# Designing a minibinder for the Nitrosopumilus output domain-containing protein

The target is the Nitrosopumilus output domain-containing protein from unclassified Nitrososphaerota, possibly a single domain of it.

Target sequence: MVLFNDNEIRKALVTVSVEQVLHDIGTPTYEKVIHQLYQEYHCYLPDCFEHPEYLNKILKQLFGNSYLTIVDSIKNRLKDFSSQKSINDFLVSVSK

Starting binder sequence: LLERFLRGDGERMTEEELEEALSSARGMLVRARARYARYARVAAANGGDDPDDQQILRFAREYIDMLERLIAMVEEQLREKRAAQ

Here is the predicted structure of the unmutated complex.
């Protein structure tokens, strides 16, 4: 069975969902987001679970109003988990 | 499909779904290992004891470890699925 505690599972869910959405758009988009996380916050994609505001700001900077489309894709991948507080908190913050 | 596997639905996933999940996780691992290597080169160029560099290396290692564990679990479920015929 899964050798993860509950918080590790939630962090993994958020991280793989975000990575998949960004990579599905295209490798250049994925790389831009990762580059900006490093340049502005000295962090990496998994850190967005605890700092969704970093991802929110970067998506707005890179995509303007189109950031909402990306956020909607993330919400859709996580829709079955949104009743969990930490997942909902992530989704609210990344949507601001 | 990785989200479904992480939810605990692995036994209900088909062989094809497990193969897709595995392919996705392996792609993520390749990218994570490349990113770790890049951050490791930056840390070495900075002398190897910068706390910010060490923190990002720890986070990148943790993600690699998570992906390796996830891949191993998907591989085991896939082996069981194939053996059951």
């Amino acid at each position: 069975m899964v050798l993860f505690n509950d918080n590790e599972i939630r962090k993994a869910l958020v991280t793989v969902s975000v990575e998949q959405v960004l990579h599905d758009i295209g490798t250049p988009t994925y790389e831009k987001v990762i580059h900006q996380l490093y340049q502005e916050y000295h962090c990496y994609l998994p850190d967005c679970f605890e700092h969704p505001e970093y991802l929110n700001k970067i998506l707005k900077q890179l995509f303007g109003n189109s950031y909402l489309t990306i956020v909607d894709s993330i919400k859709n991948r996580l829709k079955d988990f949104s009743s969990q507080k930490s997942i909902n908190d992530f989704l609210v913050s990344v949507s601001k | 499909l990785l989200e479904r596997f992480l939810r605990g639905d692995g036994e209900r996933m088909t062989e094809e779904e497990l193969e897709e999940a595995l392919s996705s996780a392996r792609g993520m691992l390749v990218r994570a290992r490349a990113r770790y290597a890049r951050y490791a080169r930056v840390a070495a160029a900075n002398g190897g004891d910068d706390p910010d560099d060490q923190q990002i290396l720890r986070f990148a290692r943790e993600y690699i470890d998570m992906l390796e564990r996830l891949i191993a679990m998907v591989e085991e479920q896939l082996r069981e699925k194939r053996a059951a015929q």

All structures and outcomes here are computed predictions, not laboratory measurements.

## Variant 1

Together, p.Glu3Asp, p.Arg31Glu and p.Arg69Phe give a large predicted loss against the starting binder. The original residues, one per helix, form salt bridges with target Arg77, Glu19 and Glu8, respectively. The variant cannot be placed reliably, so its contacts are unknown. Repulsion between binder Glu31 and target Glu19 is one plausible cause.

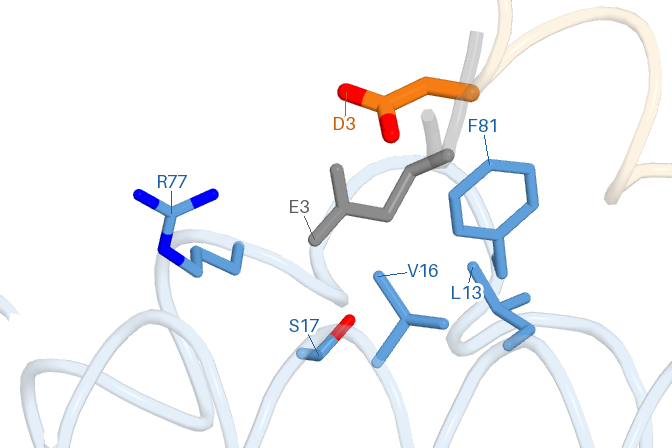
The p.Glu3Asp site, with the old side chain gray, the new one orange and target Leu13, Ser17, Arg77 and Phe81 blue. The close-ups each come from a single predicted structure, whose polar contacts are dashed; some don't hold up in repeat predictions, and the text doesn't count them.

## Variant 2

With p.Leu6Ser, the binder is predicted to bind more weakly. Leu6 on its first helix rests against target Ala12 and Leu13, whereas serine only grazes target Ile9. The binder shifts, and its Glu3 loses target Leu13, Ser17 and Arg77. A small polar side chain probably cannot anchor the helix on this nonpolar patch.

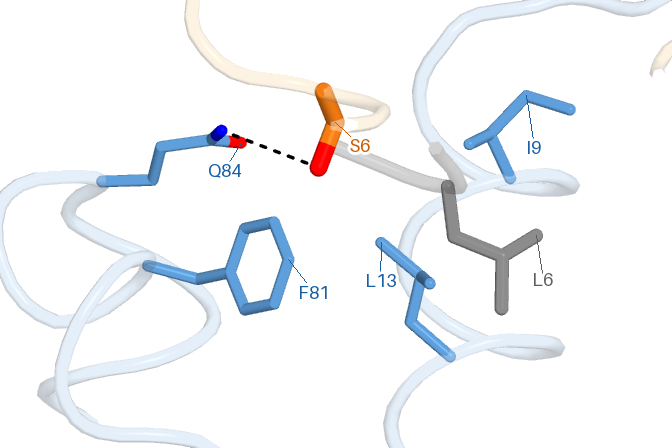
The p.Leu6Ser swap near target Ile9, Leu13 and Phe81, with the old binder overlaid on the new pose.

## Variant 3

The predicted effect of p.Ala60Val is positive. On the third helix, both alanine and valine touch target Tyr44, and valine's extra methyl groups may fill the space beside the ring better. Binder Phe59 also gains target Cys43, while binder Tyr39 leaves target Tyr44. This variant becomes the working design.

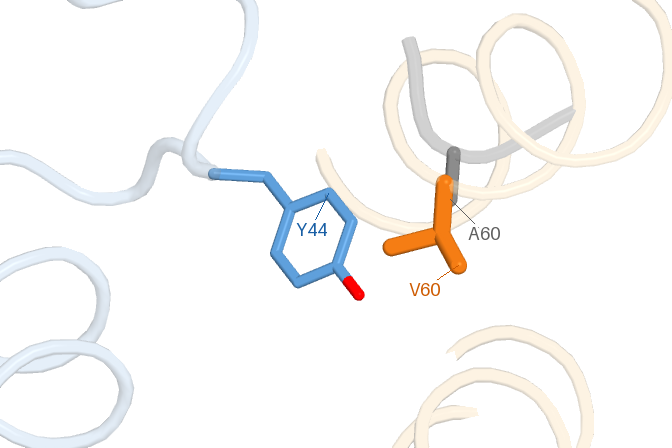
The p.Ala60Val swap beside target Tyr44.

## Variant 4

Combining p.Arg35Glu, p.Tyr39Gln and p.Asp53Ser makes the modelled interaction much weaker. Binder Arg35, on the second helix, pairs with target Glu31 and lies against target Ile34 and Tyr44; glutamate keeps only the tyrosine. Binder Gln39 still meets target Tyr38, and position 53 has little contact to lose. Placing an acid near target Glu31 is a likely problem, though that swap is not tested alone.

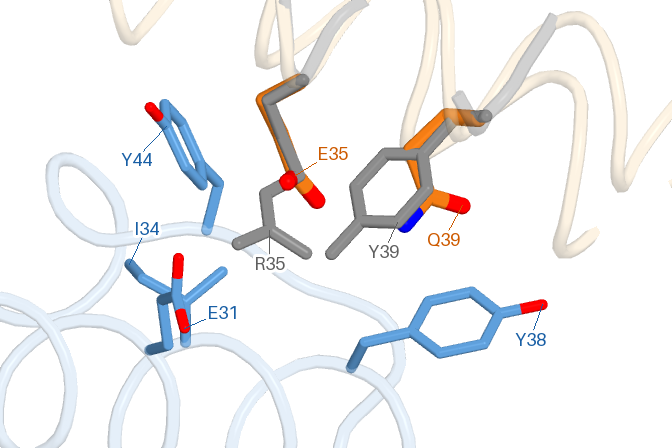
The p.Arg35Glu and p.Tyr39Gln swaps with target Glu31, Ile34, Tyr38 and Tyr44.

## Variant 5

The pair p.Arg31Gln and p.Val60His brings a large predicted loss, and no dependable binding pose emerges. Neutral glutamine cannot reproduce binder Arg31's salt bridge to target Glu19, and histidine may be too bulky for valine's place against target Tyr44. Either or both could be responsible.

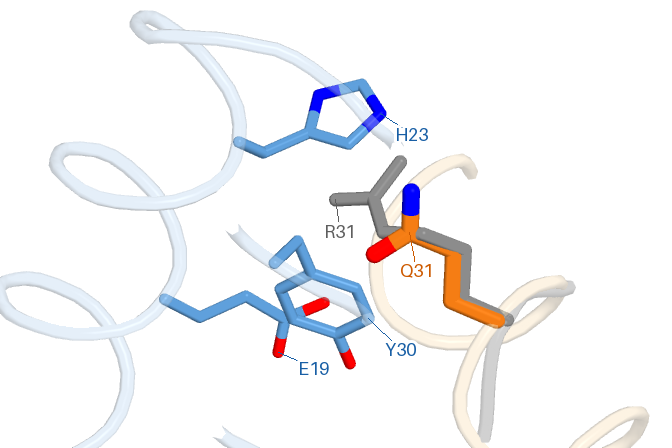
The p.Arg31Gln swap, overlaid on the earlier design's pose, with target Glu19, His23 and Tyr30.

## Variant 6

The swap p.Glu3Gln leaves predicted binding about the same. Glutamine gives up the salt bridge to target Arg77, but stays against target Leu13 and Phe81 and hydrogen-bonds to target Ser17 and now Gln20. The charge appears dispensable here, though the working design keeps Glu3.

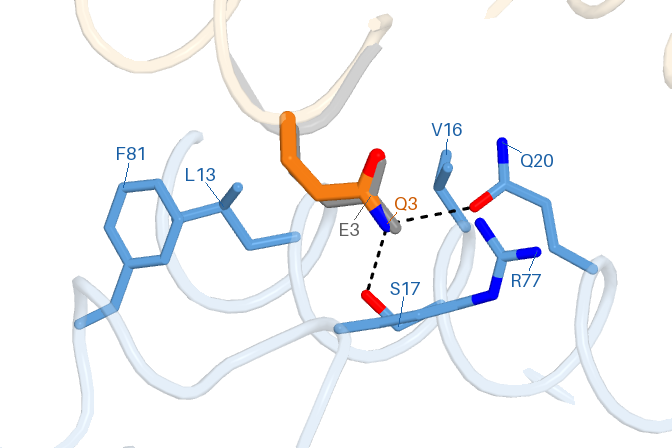
The p.Glu3Gln swap among target Leu13, Ser17, Gln20, Arg77 and Phe81.

## Variant 7

For p.Glu3Arg, p.Tyr39His and p.Ile56Ala, the predicted effect is strongly negative. The binder sits differently, and none of the new side chains keeps a stable contact. In the working design, Tyr39 and Ile56 both meet target Tyr38, and the isoleucine also covers target His42, Cys43 and Tyr44. Thinning this cluster may unseat the binder, although the charge reversal could contribute.

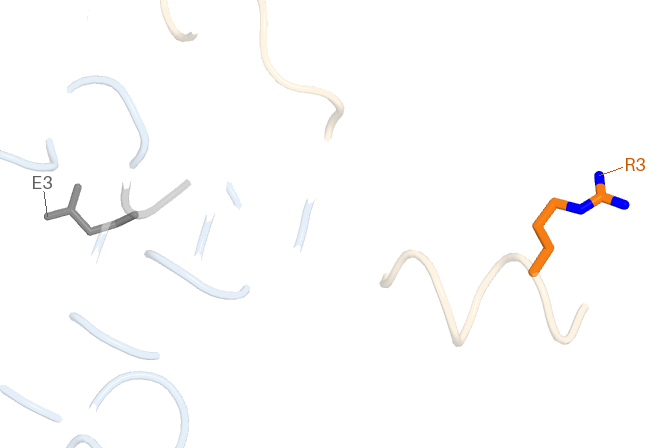
The p.Glu3Arg swap, with the old binder overlaid on the new pose and no target residue near enough to draw.

## Variant 8

With p.Arg35His and p.Ile56Val, the modelled interaction gets stronger. Binder His35 replaces the salt bridge to target Glu31 with hydrogen bonds to target Glu31 and Tyr44, and nestles among target Tyr30, Ile34 and Tyr44. A compact polar ring seems to suit this partly aromatic site. Binder Val56 keeps target Tyr38 and His42 but loses Cys43 and Tyr44. The contacts point toward histidine, but neither swap is isolated, and both enter the working design.

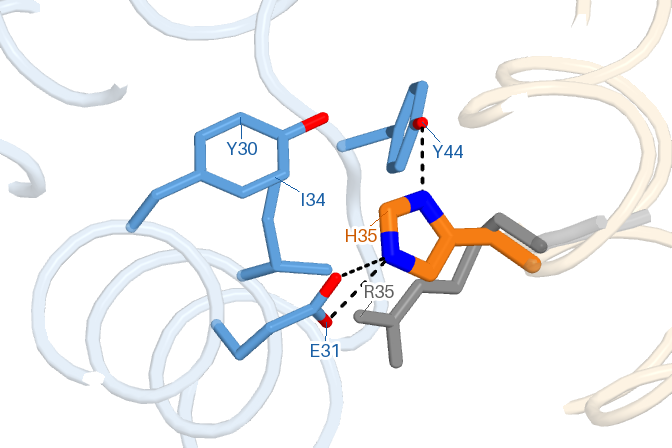
The p.Arg35His swap with target Tyr30, Glu31, Ile34 and Tyr44.

## Variant 9

A binder carrying p.Arg7Ala, p.Met28Lys and p.Phe59Ser is predicted to bind more tightly. Its Lys28, on the second helix, lies along target Val16 and Glu19 as methionine does, and adds a salt bridge to Glu19 and a hydrogen bond to target Gln20. Binder Ser59 hydrogen-bonds to target Asp47, which may prefer a hydroxyl to a phenyl ring. Binder Ala7 keeps target Phe81 but gives up arginine's salt bridge to target Asp80, while binder Glu62 gains one with target Lys11. All three swaps are carried forward, their separate contributions unknown.

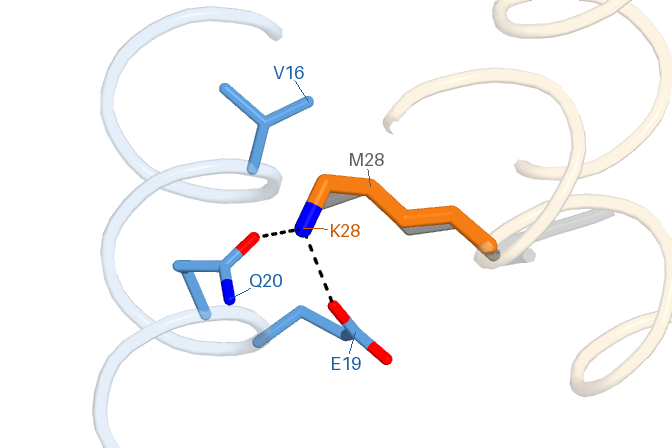
The p.Met28Lys swap beside target Val16, Glu19 and Gln20.

## Variant 10

Introducing p.Ala7Met, p.Arg38Lys and p.Val60Ala has a neutral predicted effect, and none is kept. Binder Met7 adds contact with target Leu13, Lys38 lacks arginine's salt bridge to target Glu31, and Ala60 still touches target Tyr44. Since valine outperforms alanine in variant 3, gains and losses may cancel here.

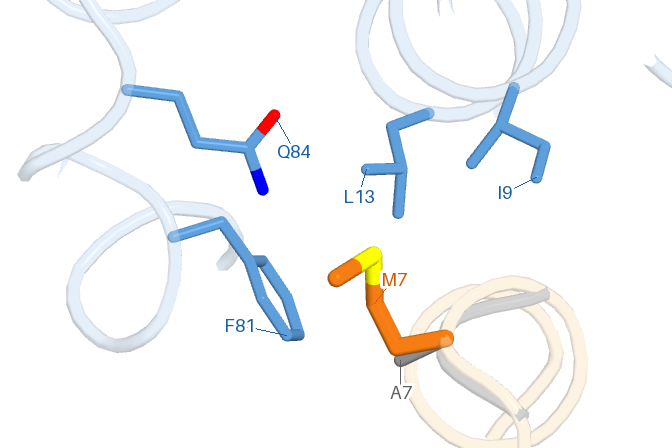
The p.Ala7Met swap near target Ile9, Leu13, Phe81 and Gln84.

## Variant 11

After p.Arg69Met, the modelled interaction is about as strong as before. This third-helix position loses its salt bridge to target Glu8 and its hydrogen bond to the backbone of target Leu3, but methionine lies against target Leu3 and Phe4. Nonpolar contact seems sufficient. The working design retains Arg69.

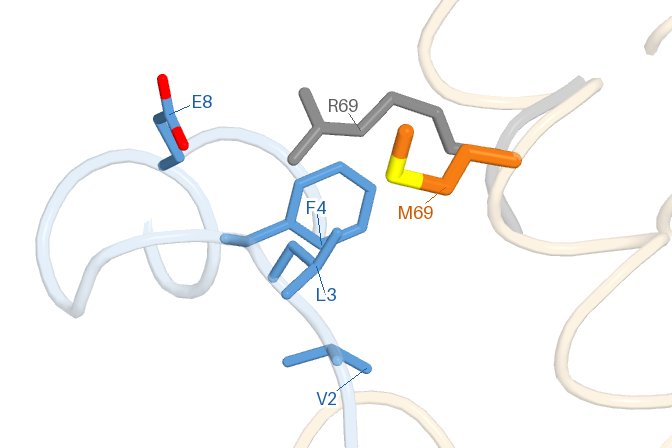
The p.Arg69Met swap with target Val2, Leu3, Phe4 and Glu8.

## Variant 12

The swap p.Asp52Asn yields no clear predicted gain or loss and is not adopted. Both side chains, early in the third helix, touch and hydrogen-bond to target His42. That contact apparently does not need a negative charge.

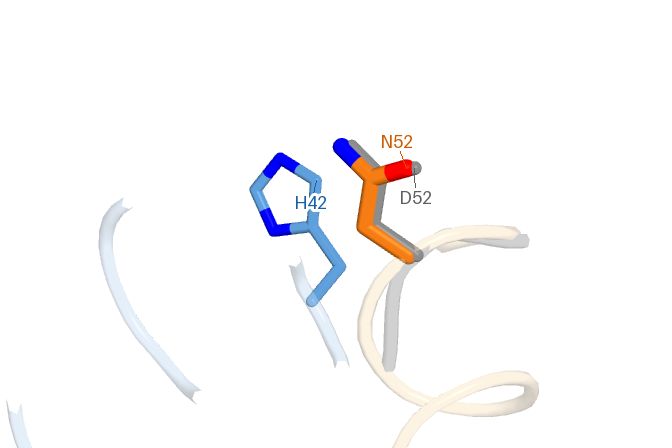
The p.Asp52Asn swap beside target His42.

## Variant 13

With p.Lys28Met, p.Tyr63Phe and p.Met73Trp, predicted binding holds level, so the working design stands. Binder Met28 loses lysine's polar bonds but stays against the same target residues. Binder Phe63 retains target Thr15, Tyr44 and Pro46, suggesting that the ring matters more than the hydroxyl. Binder Trp73 keeps target Val2 and Phe4 and trades Met1 for Ile9. Compensation among the swaps remains possible.

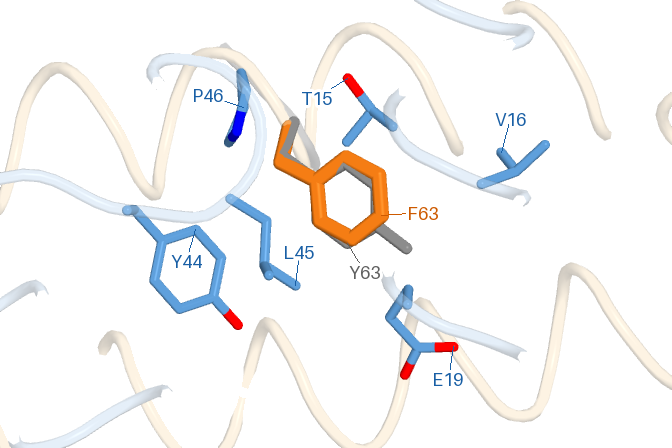
The p.Tyr63Phe swap among target Thr15, Glu19, Tyr44 and Pro46.

## Variant 14

The predicted effect of p.Ala32Lys is negative. Alanine on the second helix hardly reaches target Tyr44, while lysine lies against it, hydrogen-bonds to target Tyr30 and forms a salt bridge with target Glu19. However, binder Lys28 loses its own bridge to Glu19 and its contact with target Val16. With binder Lys28 and Arg31 already serving that acid, another positive charge may simply compete.

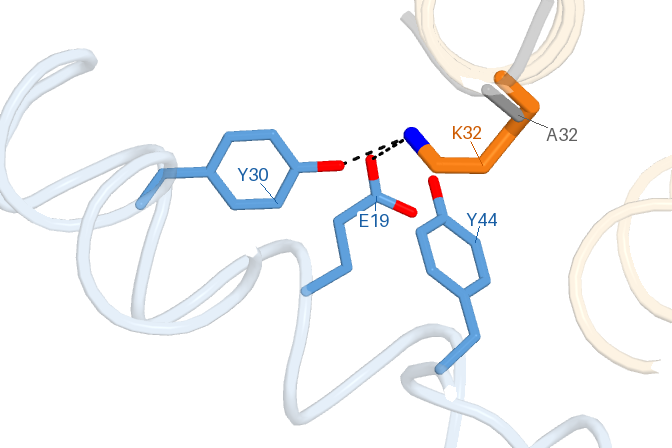
The p.Ala32Lys swap with target Glu19, Tyr30 and Tyr44.

## Variant 15

Pairing p.Glu3Arg with p.Arg38Asn leaves the modelled interaction essentially unchanged, and neither is retained. Salt bridges to target Arg77 and Glu31 disappear. Binder Arg3 still touches target Leu13 and hydrogen-bonds to the backbone of target Arg77 despite their like charges. Neither bridge seems essential, and p.Glu3Arg alone is unlikely to explain variant 7.

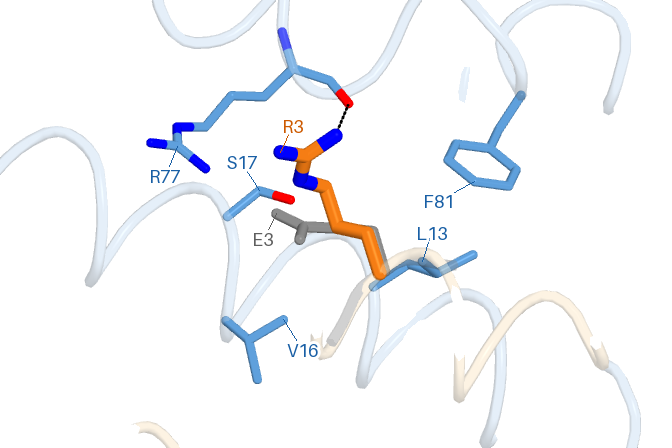
The p.Glu3Arg swap near target Leu13, Ser17, Arg77 and Phe81.

## Variant 16

The swaps p.Leu6Arg and p.Gln55Met produce a predicted loss. Binder Arg6 keeps leucine's contacts with target Phe4, Ala12 and Leu13, but brings a charge into a nonpolar patch. On the third helix, Met55 touches target His42 without glutamine's hydrogen bonds to the backbone of target Tyr41 and His42. Either change could be costly.

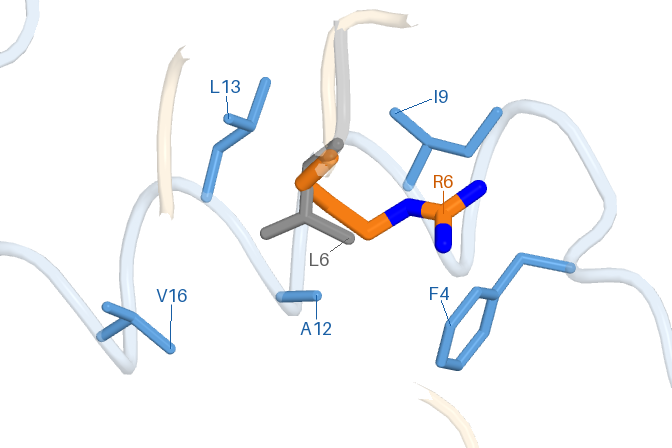
The p.Leu6Arg swap among target Phe4, Ile9, Ala12, Leu13 and Val16.

## Variant 17

Given p.Glu3Tyr, p.Arg31Met and p.Arg69Phe, the binder is predicted to bind more weakly. All three positions still touch the target, but their salt bridges to target Arg77, Glu19 and Glu8 are gone. Variants 6 and 11 tolerate losing the first and last individually, so suspicion falls on position 31, though the aromatic replacements or the combined losses may also matter.

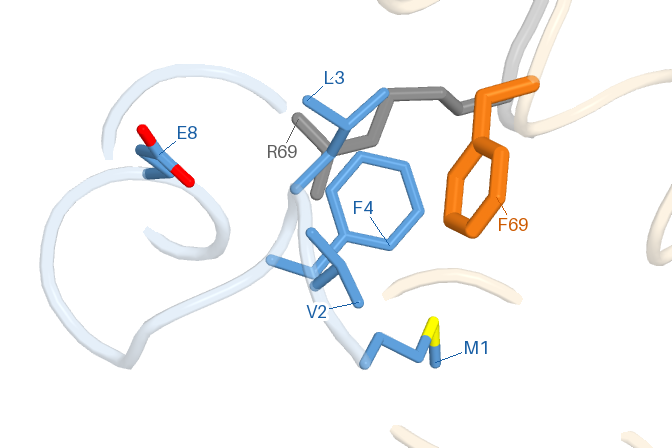
The p.Arg69Phe swap with target Met1, Val2, Leu3, Phe4 and Glu8.

## Variant 18

With p.Glu3Gln, p.His35Tyr and p.Asp53Ala, the modelled interaction gets weaker. Binder Tyr35 keeps target Ile34 and Tyr44 but lacks histidine's hydrogen bonds, and binder Arg38 loses its bridge to target Glu31. Because p.Glu3Gln is neutral in variant 6 and position 53 only skims target Tyr38, the larger ring at 35 is the likeliest cause.

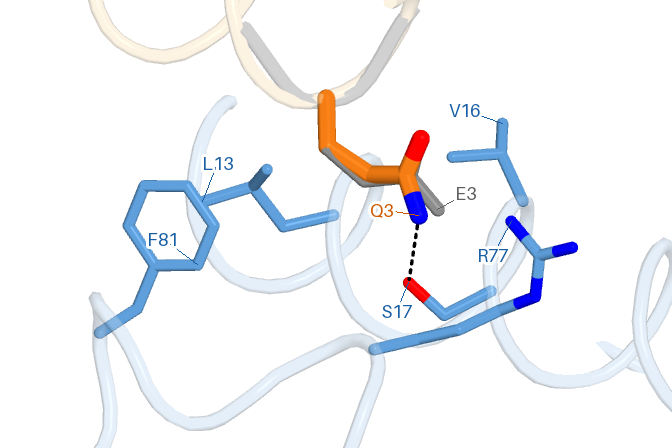
The p.Glu3Gln swap beside target Leu13, Val16, Ser17, Arg77 and Phe81.

## Variant 19

Applying p.His35Arg and p.Tyr39Leu results in a predicted loss. Binder Arg35 touches target Ile34 and Tyr44, but loses histidine's hydrogen bonds and does not recover its earlier salt bridge to target Glu31. Binder Leu39 still meets target Tyr38. This fits a preference for histidine at 35, although losing the ring at 39 may contribute.

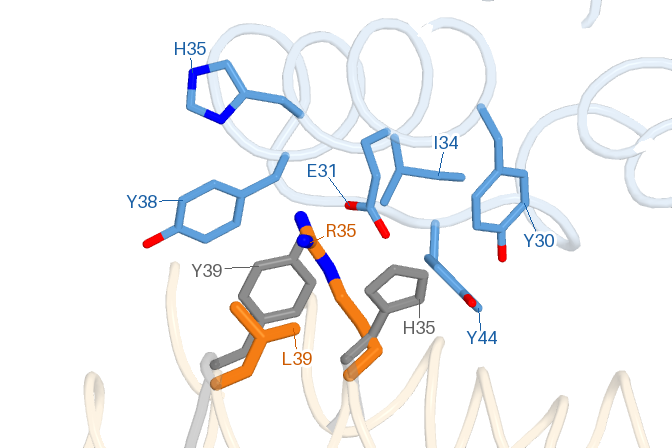
The p.His35Arg and p.Tyr39Leu swaps with target Tyr30, Glu31, Ile34, Tyr38 and Tyr44.

## The final design

Variant 9 is the best overall, and is predicted to bind far more tightly than the starting binder, with a confidently modelled interface. It carries p.Arg7Ala, p.Met28Lys, p.Arg35His, p.Ile56Val, p.Phe59Ser and p.Ala60Val.

Final binder sequence: LLERFLAGDGERMTEEELEEALSSARGKLVRARAHYARYARVAAANGGDDPDDQQVLRSVREYIDMLERLIAMVEEQLREKRAAQ

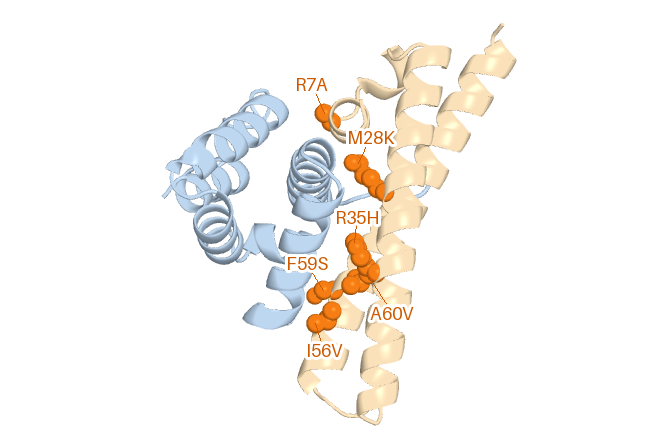
The final complex, with the target pale blue, the binder pale orange and side chains that differ from the start as orange spheres.

## What this target wants from a binder

The predictions favor nonpolar anchors: binder Leu6 against target Phe4, Ala12 and Leu13, and binder Val60 against target Tyr44. Single swaps support both. Combined swaps suggest histidine at binder position 35 among target Tyr30, Glu31, Ile34 and Tyr44, and arginine at 31 opposite target Glu19. More tentatively, they support keeping binder Tyr39 and Val56 against target Tyr38, with binder Gln55 and Ser59 supplying hydrogen bonds.

Binder positions 3, 38, 52 and 69 can give up their charge at little predicted cost. In the combination tried, 28 accepts methionine and 63 accepts phenylalanine.

The predictions disfavor serine at binder position 6 and an extra lysine at 32, despite the new bonds that lysine makes. On the less direct evidence of combined swaps, they also argue against arginine at 6, losing the positive charge at 31, glutamate or tyrosine at 35, alanine at 56 and histidine at 60.